User: The target is the CS1 type fimbrial major subunit.

Target sequence: MKSIIKPLLVTAIMGFAINASAVQKDITVTANVDATLDMTTDTGDVLPSTMEMRYMPGVGLEPVTQSTKIYSNDATKDVNINLAGTPQLMDTVGVNPNIPLSVKYGDLTLTQAQQTMSATTLFPNGDTTNGSIIQPLMVSQATQAPVASGNYSGVVSVVLTQATTTP

Starting nanobody: DVQLVESGGGLVQPGGSLRLSCAASGFSVSTNVMGWFRQAPGKEREFIGSIFGGMGFTFYAVSEKGRFTISRDNSKNTLYLQMNSLRPEDTAVYYCAARVGGYYGEYRYWGQGTLVTVSS

Co-folded model of the target and the binder:
Amino acid sequence: MKSIIKPLLVTAIMGFAINASAVQKDITVTANVDATLDMTTDTGDVLPSTMEMRYMPGVGLEPVTQSTKIYSNDATKDVNINLAGTPQLMDTVGVNPNIPLSVKYGDLTLTQAQQTMSATTLFPNGDTTNGSIIQPLMVSQATQAPVASGNYSGVVSVVLTQATTTP
Amino acid sequence: DVQLVESGGGLVQPGGSLRLSCAASGFSVSTNVMGWFRQAPGKEREFIGSIFGGMGFTFYAVSEKGRFTISRDNSKNTLYLQMNSLRPEDTAVYYCAARVGGYYGEYRYWGQGTLVTVSS
Repeated sequence: MKSIIKPLLVTAIMGFAINASAVQKDITVTANVDATLDMTTDTGDVLPSTMEMRYMPGVGLEPVTQSTKIYSNDATKDVNINLAGTPQLMDTVGVNPNIPLSVKYGDLTLTQAQQTMSATTLFPNGDTTNGSIIQPLMVSQATQAPVASGNYSGVVSVVLTQATTTP
Repeated sequence: DVQLVESGGGLVQPGGSLRLSCAASGFSVSTNVMGWFRQAPGKEREFIGSIFGGMGFTFYAVSEKGRFTISRDNSKNTLYLQMNSLRPEDTAVYYCAARVGGYYGEYRYWGQGTLVTVSS
């Protein structure tokens, strides 16, 4: 009797403060990095496991952002960044269309294609101890528009790789 | 205590400009989501836009695009709304509001509002 209720309670325990007409949208943000790199908050803490995009009626989803740093074991090497998949929110019951998302890191709009961040930009003093410059990770609707009522969820997976010499 | 105090409202002619201020105390505008709303007589409260994140990202309702600009001064802990090309339809009480502490749900803290009247 408890397992069906517990999954629903876990969703509610994610800190819902819901108005009767409110639309809630949740997004889980993850990072996939190799062993030589890490992405943290601007204070060096673990990134939040969940970020909620709030719906503004008639307007669309309010963007969410997190200030981040990158730590590297070698500040002379460029860092490549890409998404593991297409950024989107999906209706948990499958009735409404997916909501495409845009993910930005600093000034870069992320896609599944790798982009290179230069070591001299990320680590201007060559310092691996304090991490990179602080840059925002921002998630927004790809096109700002009202969305249908529903419970939406998605995963944004950021992949960091340390640039290497070609074989 | 959390407080938000709007100022700068008044009577302005159509086509004019007005800058509203919202002085915040008890929390930092730089680490919280700050928003502007308005309510015309007999109408529901309407979202204008918000400013958030350390870099001060902004998000606007489509209908206000291009005429209204949200900014903040973190050293003064103050939120601003610059309104240009004002129209009689912009007559309303303007509120600043905050989401403090990263909670889900609605904006919890509100100012008392400042009246803007656009009339010739």

All structures and outcomes here are computed predictions, unverified by measurement.

Assume Arg99Glu and Tyr104His enter the binder's CDR3, numbering each chain sequentially. Is binding predicted to drop?

Model: No, it's predicted to rise. Arg99 forms a salt bridge with target Glu62 but lies against the like-charged target Arg54. Glu99 pairs with that arginine instead, plausibly turning repulsion into attraction. His104 only grazes target Glu52, where the tyrosine rested. Both mutations enter the working design, though neither can take sole credit.

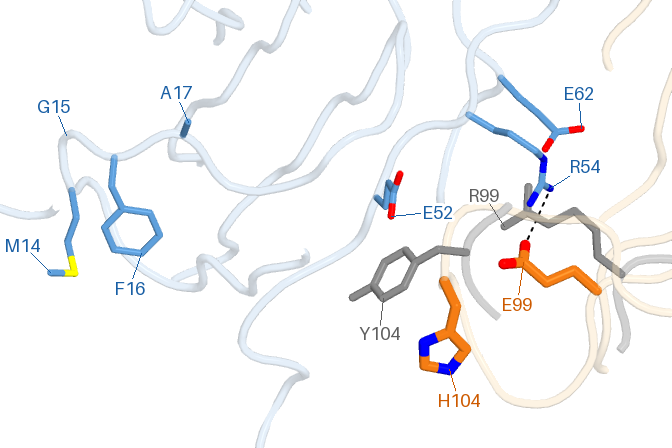
Arg99Glu and Tyr104His near target Glu52, Arg54 and Glu62, with old side chains gray, new ones orange and target residues blue. Here and below, any dashes link polar atoms that lie close in one sampled model; the text goes by what most predictions agree on, which may be fewer bonds.

User: Does binding survive Phe57Lys, Tyr103Asp and Tyr107Lys intact?

Model: No, predicted binding weakens sharply, and no reliable complex emerges. In CDR2, Phe57 covers target Pro136 and Met138. In CDR3, Tyr103 meets target Met51, Val64 and the Thr65 backbone, while Tyr107 lies against target Arg54 and Met56 and hydrogen-bonds to Glu62. Charges probably suit these largely nonpolar contacts poorly.

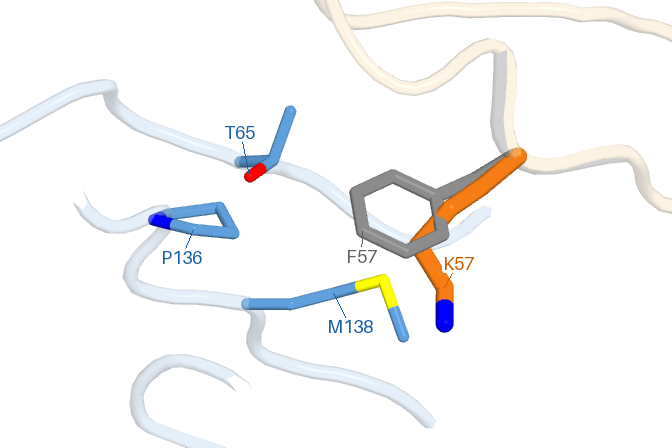
Phe57Lys overlaid on the earlier pose, near target Pro136 and Met138.

User: Weaker or stronger: the binder with Ser50Tyr and Tyr103Asn?

Model: Much weaker, by prediction, with no dependable placement. Ser50 in CDR2 hydrogen-bonds to target Glu62, where tyrosine may be too bulky. Asn103 also lacks the ring that rests on target Met51 and Val64.

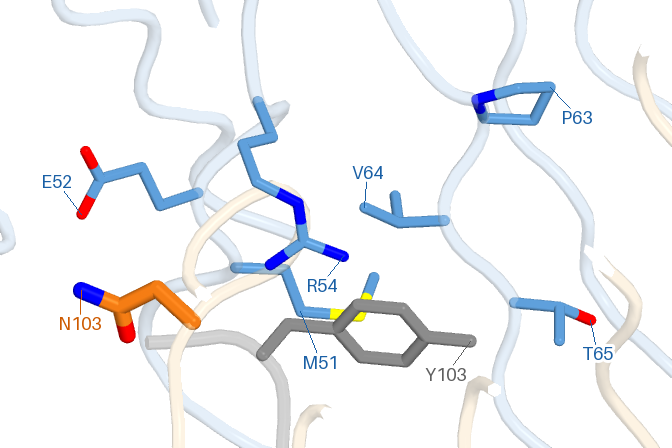
Tyr103Asn overlaid on the earlier pose, near target Met51, Val64 and Thr65.

User: Do Phe52Arg and Gly105Lys leave binding unchanged?

Model: No, predicted binding falls steeply and the pose becomes uncertain. Phe52 in CDR2 sits against target Pro63, Thr65 and Met138, and Gly105 in CDR3 skims target Glu52 and Arg54. Losing the ring and adding positive charge near that arginine could both hurt.

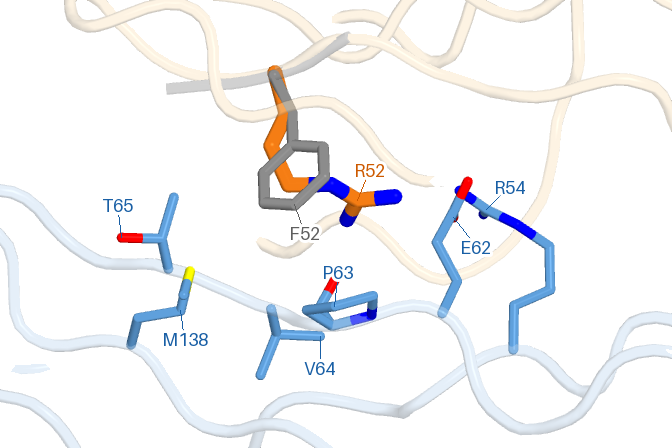
Phe52Arg overlaid on the earlier pose, near target Pro63, Thr65 and Met138.

User: Rate Met55Phe as positive, negative or null for affinity.

Model: Positive, the predictions say. Met55 in CDR2 has no stable contact, whereas Phe55 lies across target Ile134, Gln135 and Pro136. The rigid ring probably settles there better than flexible methionine. Although binder Phe52 loses touch with target Met138, Phe55 joins the working design.

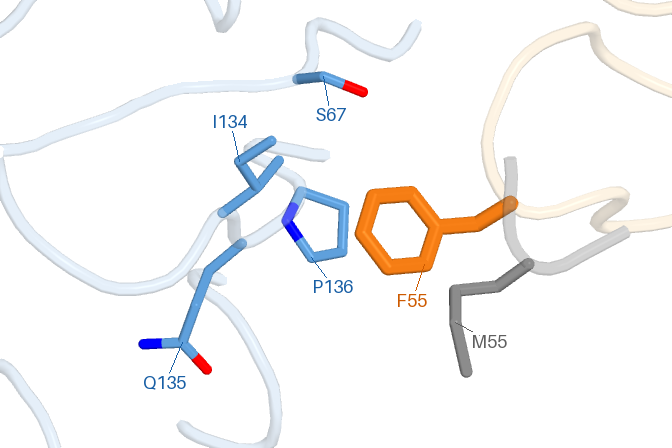
Met55Phe beside target Ile134, Gln135 and Pro136.

User: Assume the next step introduces Phe55Asn. Is binding predicted to drop?

Model: Yes, it's predicted to drop. Asn55 merely brushes target Pro136, and seems too small and polar to replace the ring. Binder Phe57 also loses that proline, and binder Tyr103 loses target Met51 and Val64. Phe55 stays.

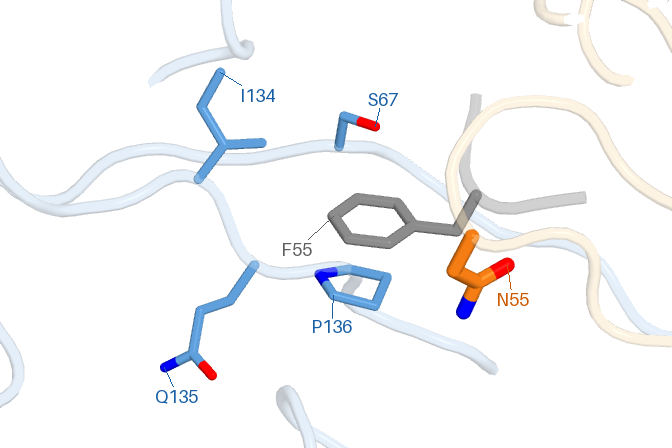
Phe55Asn beside target Ile134, Gln135 and Pro136.

User: Does binding survive Phe55Tyr and Tyr103Lys intact?

Model: No, modelled binding weakens greatly. Tyr55 gives up target Ile134 but keeps Pro136, reaches Gly106 and hydrogen-bonds to Gln135. Lys103 holds none of the tyrosine's contacts with target Met51, Val64 and Thr65. That loss may matter, but this step cannot separate the two mutations.

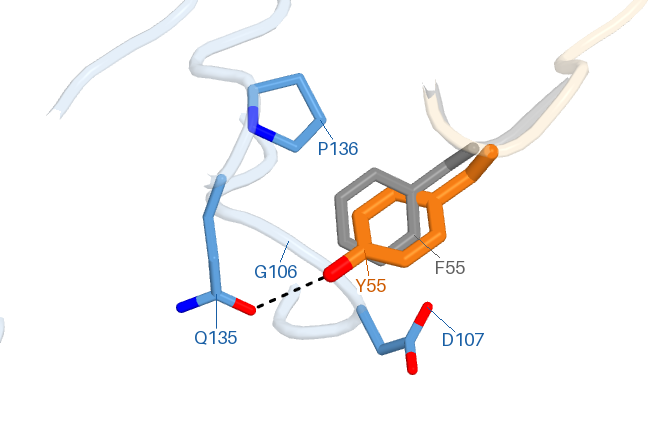
Phe55Tyr near target Gly106, Gln135 and Pro136, with the old binder overlaid on the new pose.

User: Weaker or stronger: the binder with Val33Leu, Phe57Ser and Phe59Ala?

Model: Far weaker in the prediction, which finds no convincing complex. Val33 in CDR1 hardly reaches the target, but Phe59 in CDR2 spans target Val59, Leu61, Glu62, Pro63 and Gln144. Shrinking both it and binder Phe57 probably strips away much of the hydrophobic contact.

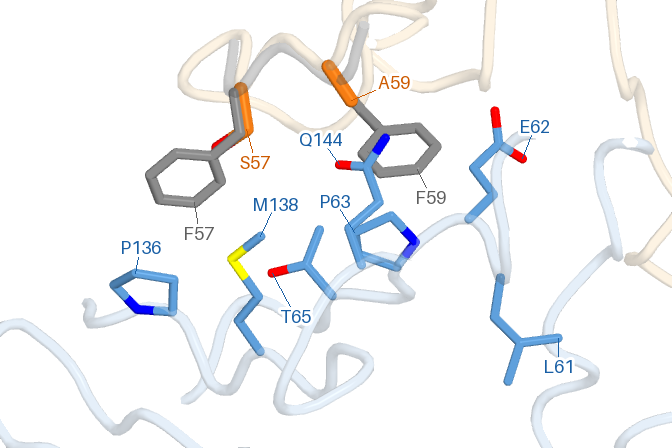
Phe59Ala and Phe57Ser overlaid on the earlier pose, near target Pro63, Pro136, Met138 and Gln144.

User: Do Glu99Tyr and Tyr107Asp leave binding unchanged?

Model: No, computed binding goes far down, leaving no trustworthy pose. Tyr99 cannot keep the salt bridge to target Arg54. Asp107 replaces a ring that hydrogen-bonds to target Glu62 with a charge that may repel it.

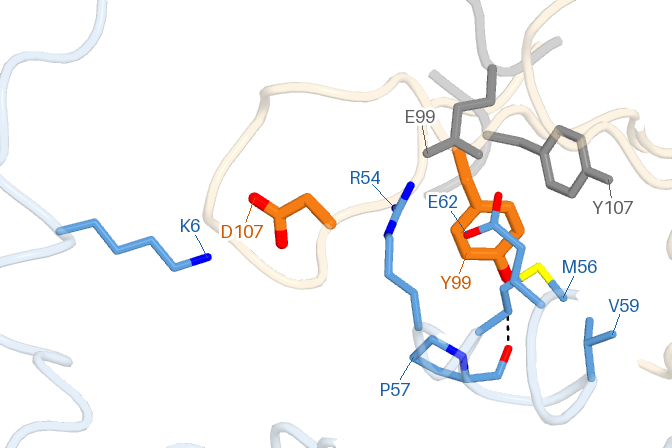
Glu99Tyr and Tyr107Asp near target Arg54, Met56 and Glu62.

User: Rate Phe57Leu, Glu99Asp and Gly105Glu together as positive, negative or null for affinity.

Model: Positive, as modelled, and all three are carried forward. Leu57 still covers target Pro136 and Met138. Asp99 keeps the salt bridge and nestles against target Arg54, without glutamate's closeness to target Glu62, so the shorter acid may ease repulsion. Glu105 only skims that arginine. The gain belongs to the set, and comes despite binder Phe59 losing target Leu61 and binder Tyr103 losing target Met51 and Val64.

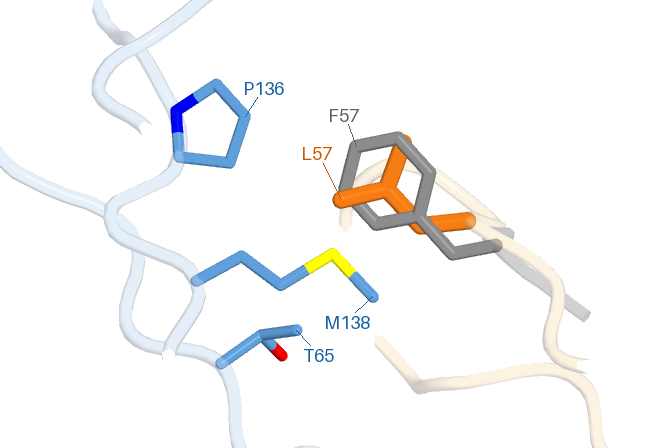
Phe57Leu beside target Thr65, Pro136 and Met138.

User: Assume Phe52His, Leu57Thr and Glu105Asp are introduced. Is binding predicted to drop?

Model: Yes, it's predicted to drop steeply, and the binder shifts. His52 keeps target Glu62 and Pro63 but loses Thr65, while Thr57 keeps target Met138 but loses Pro136. Asp105 remains marginal beside target Arg54. The more polar CDR2 side chains probably cover this surface less well.

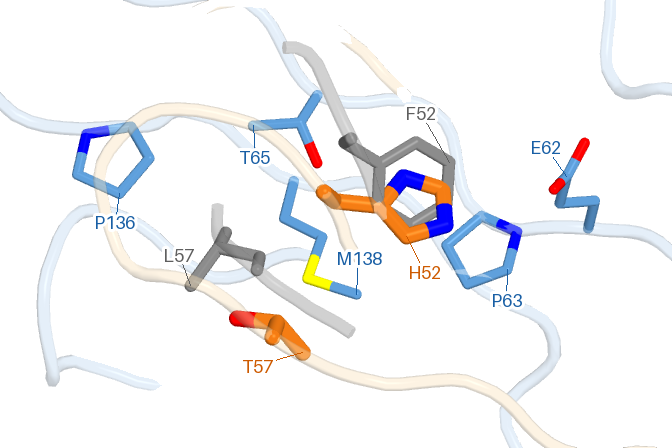
Phe52His and Leu57Thr near target Pro63, Thr65, Pro136 and Met138.

User: Does binding survive Val33Leu, Phe55Gly and Asp99Gly intact?

Model: No, it's expected to weaken severely. Gly55 trades the ring's contacts for a backbone hydrogen bond to target Asp107, Gly99 forfeits the salt bridge, and Leu33 finds no lasting partner. The binder moves, and its Ser50 loses target Glu62. New contacts by binder Phe52 and Phe59 apparently cannot compensate.

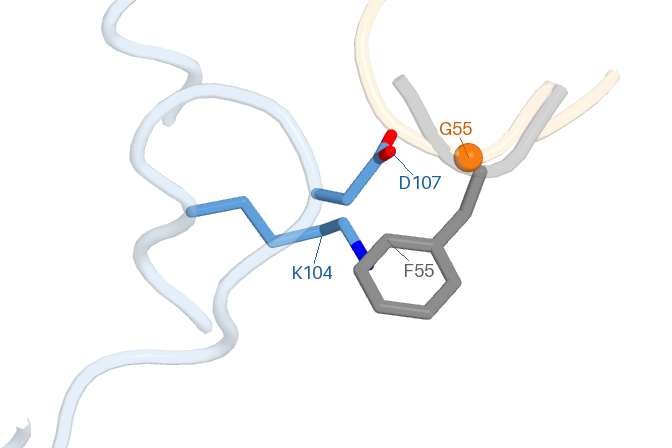
Phe55Gly near target Lys104 and Asp107, with the old binder overlaid on the new pose.

User: Weaker or stronger: the binder with Phe55Leu and Asp99Lys?

Model: Much weaker, as computed, with no settled pose. Lys99 would present a positive charge to target Arg54, probably replacing the salt bridge with repulsion. Leu55 may also cover target Ile134 through Pro136 less fully than the ring.

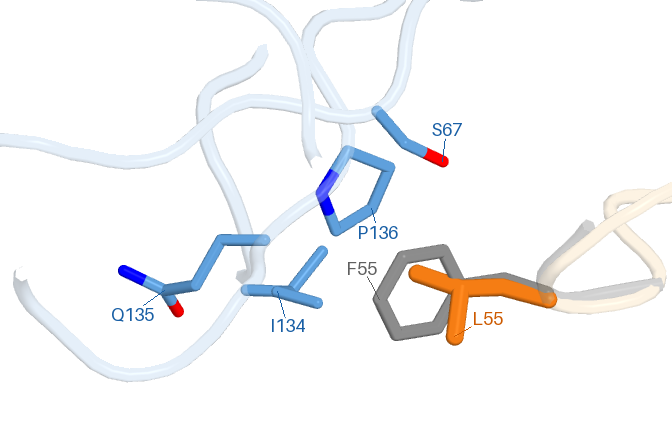
Phe55Leu overlaid on the earlier pose, near target Ile134, Gln135 and Pro136.

User: Does Ser50Asn leave binding unchanged?

Model: No, predicted binding plunges, and the binder cannot be placed reliably. Asparagine can form hydrogen bonds too, so serine's link to target Glu62 probably depends on its small size and geometry. That also fits the earlier step containing Ser50Tyr.

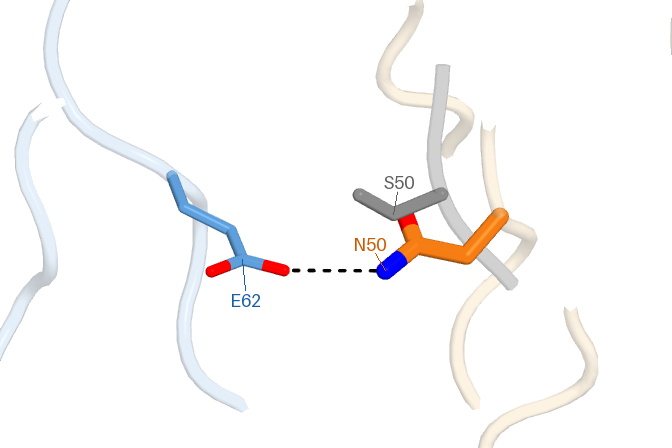
Ser50Asn beside target Glu62.

User: Rate Phe55Tyr with Phe59Ile as positive, negative or null for affinity.

Model: Strongly negative, by prediction, with no credible complex. Branched Ile59 may not reproduce the ring's broad contact with target Val59, Glu62, Pro63 and Gln144. Tyr55 adds a hydroxyl by target Ile134 through Pro136, but it never appears alone, so its share is unclear.

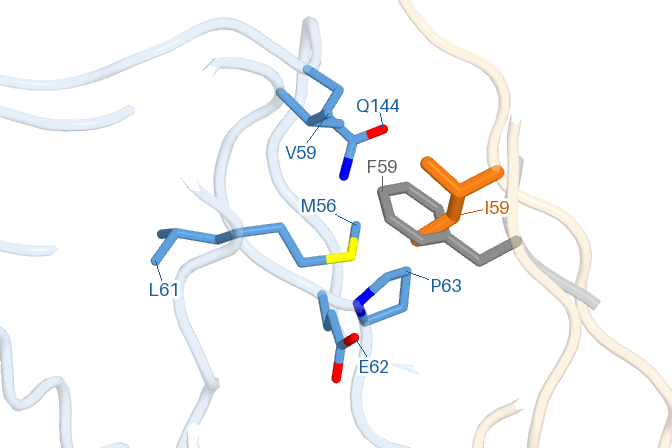
Phe59Ile among target Val59, Glu62, Pro63 and Gln144.

User: Which design is best overall, and what does this target want?

Model: The best carries Met55Phe, Phe57Leu, Arg99Asp, Tyr104His and Gly105Glu. It is predicted to bind far better than the start, through a confidently modelled interface.

Its sequence: DVQLVESGGGLVQPGGSLRLSCAASGFSVSTNVMGWFRQAPGKEREFIGSIFGGFGLTFYAVSEKGRFTISRDNSKNTLYLQMNSLRPEDTAVYYCAADVGGYHEEYRYWGQGTLVTVSS

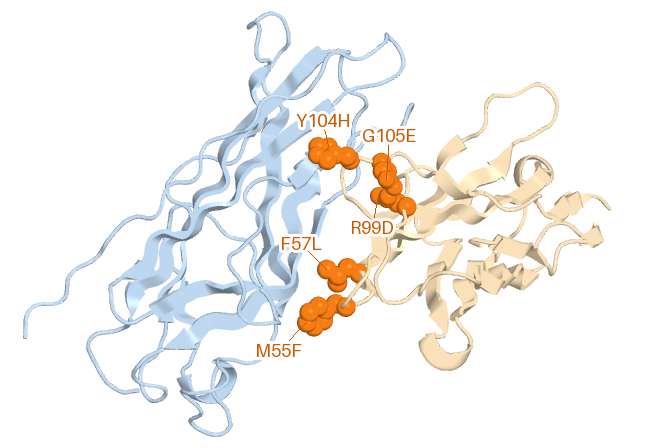
The final complex, with the target pale blue, the binder pale orange and side chains that differ from the start as orange spheres.

The predictions favor a hydrophobic CDR2: Phe52 against target Pro63 and Thr65, Phe55 across target Ile134 through Pro136, leucine or phenylalanine at 57 over target Pro136 and Met138, and Phe59 reaching from target Val59 to Gln144. Only Phe55 shows its benefit as a lone mutation. In the framework, Phe37 and Phe47 cover target Met56, while the backbones of Tyr60 and Val62 hydrogen-bond to target Gln144.

They also favor an acid at binder position 99 facing target Arg54, with the binder's small Ser50 and aromatic Tyr107 hydrogen-bonding to target Glu62. They argue against enlarging Ser50, bringing positive charge near target Arg54, and replacing the binder's contacting hydrophobic side chains with tiny, polar or charged ones, though much of that evidence comes from combined mutations.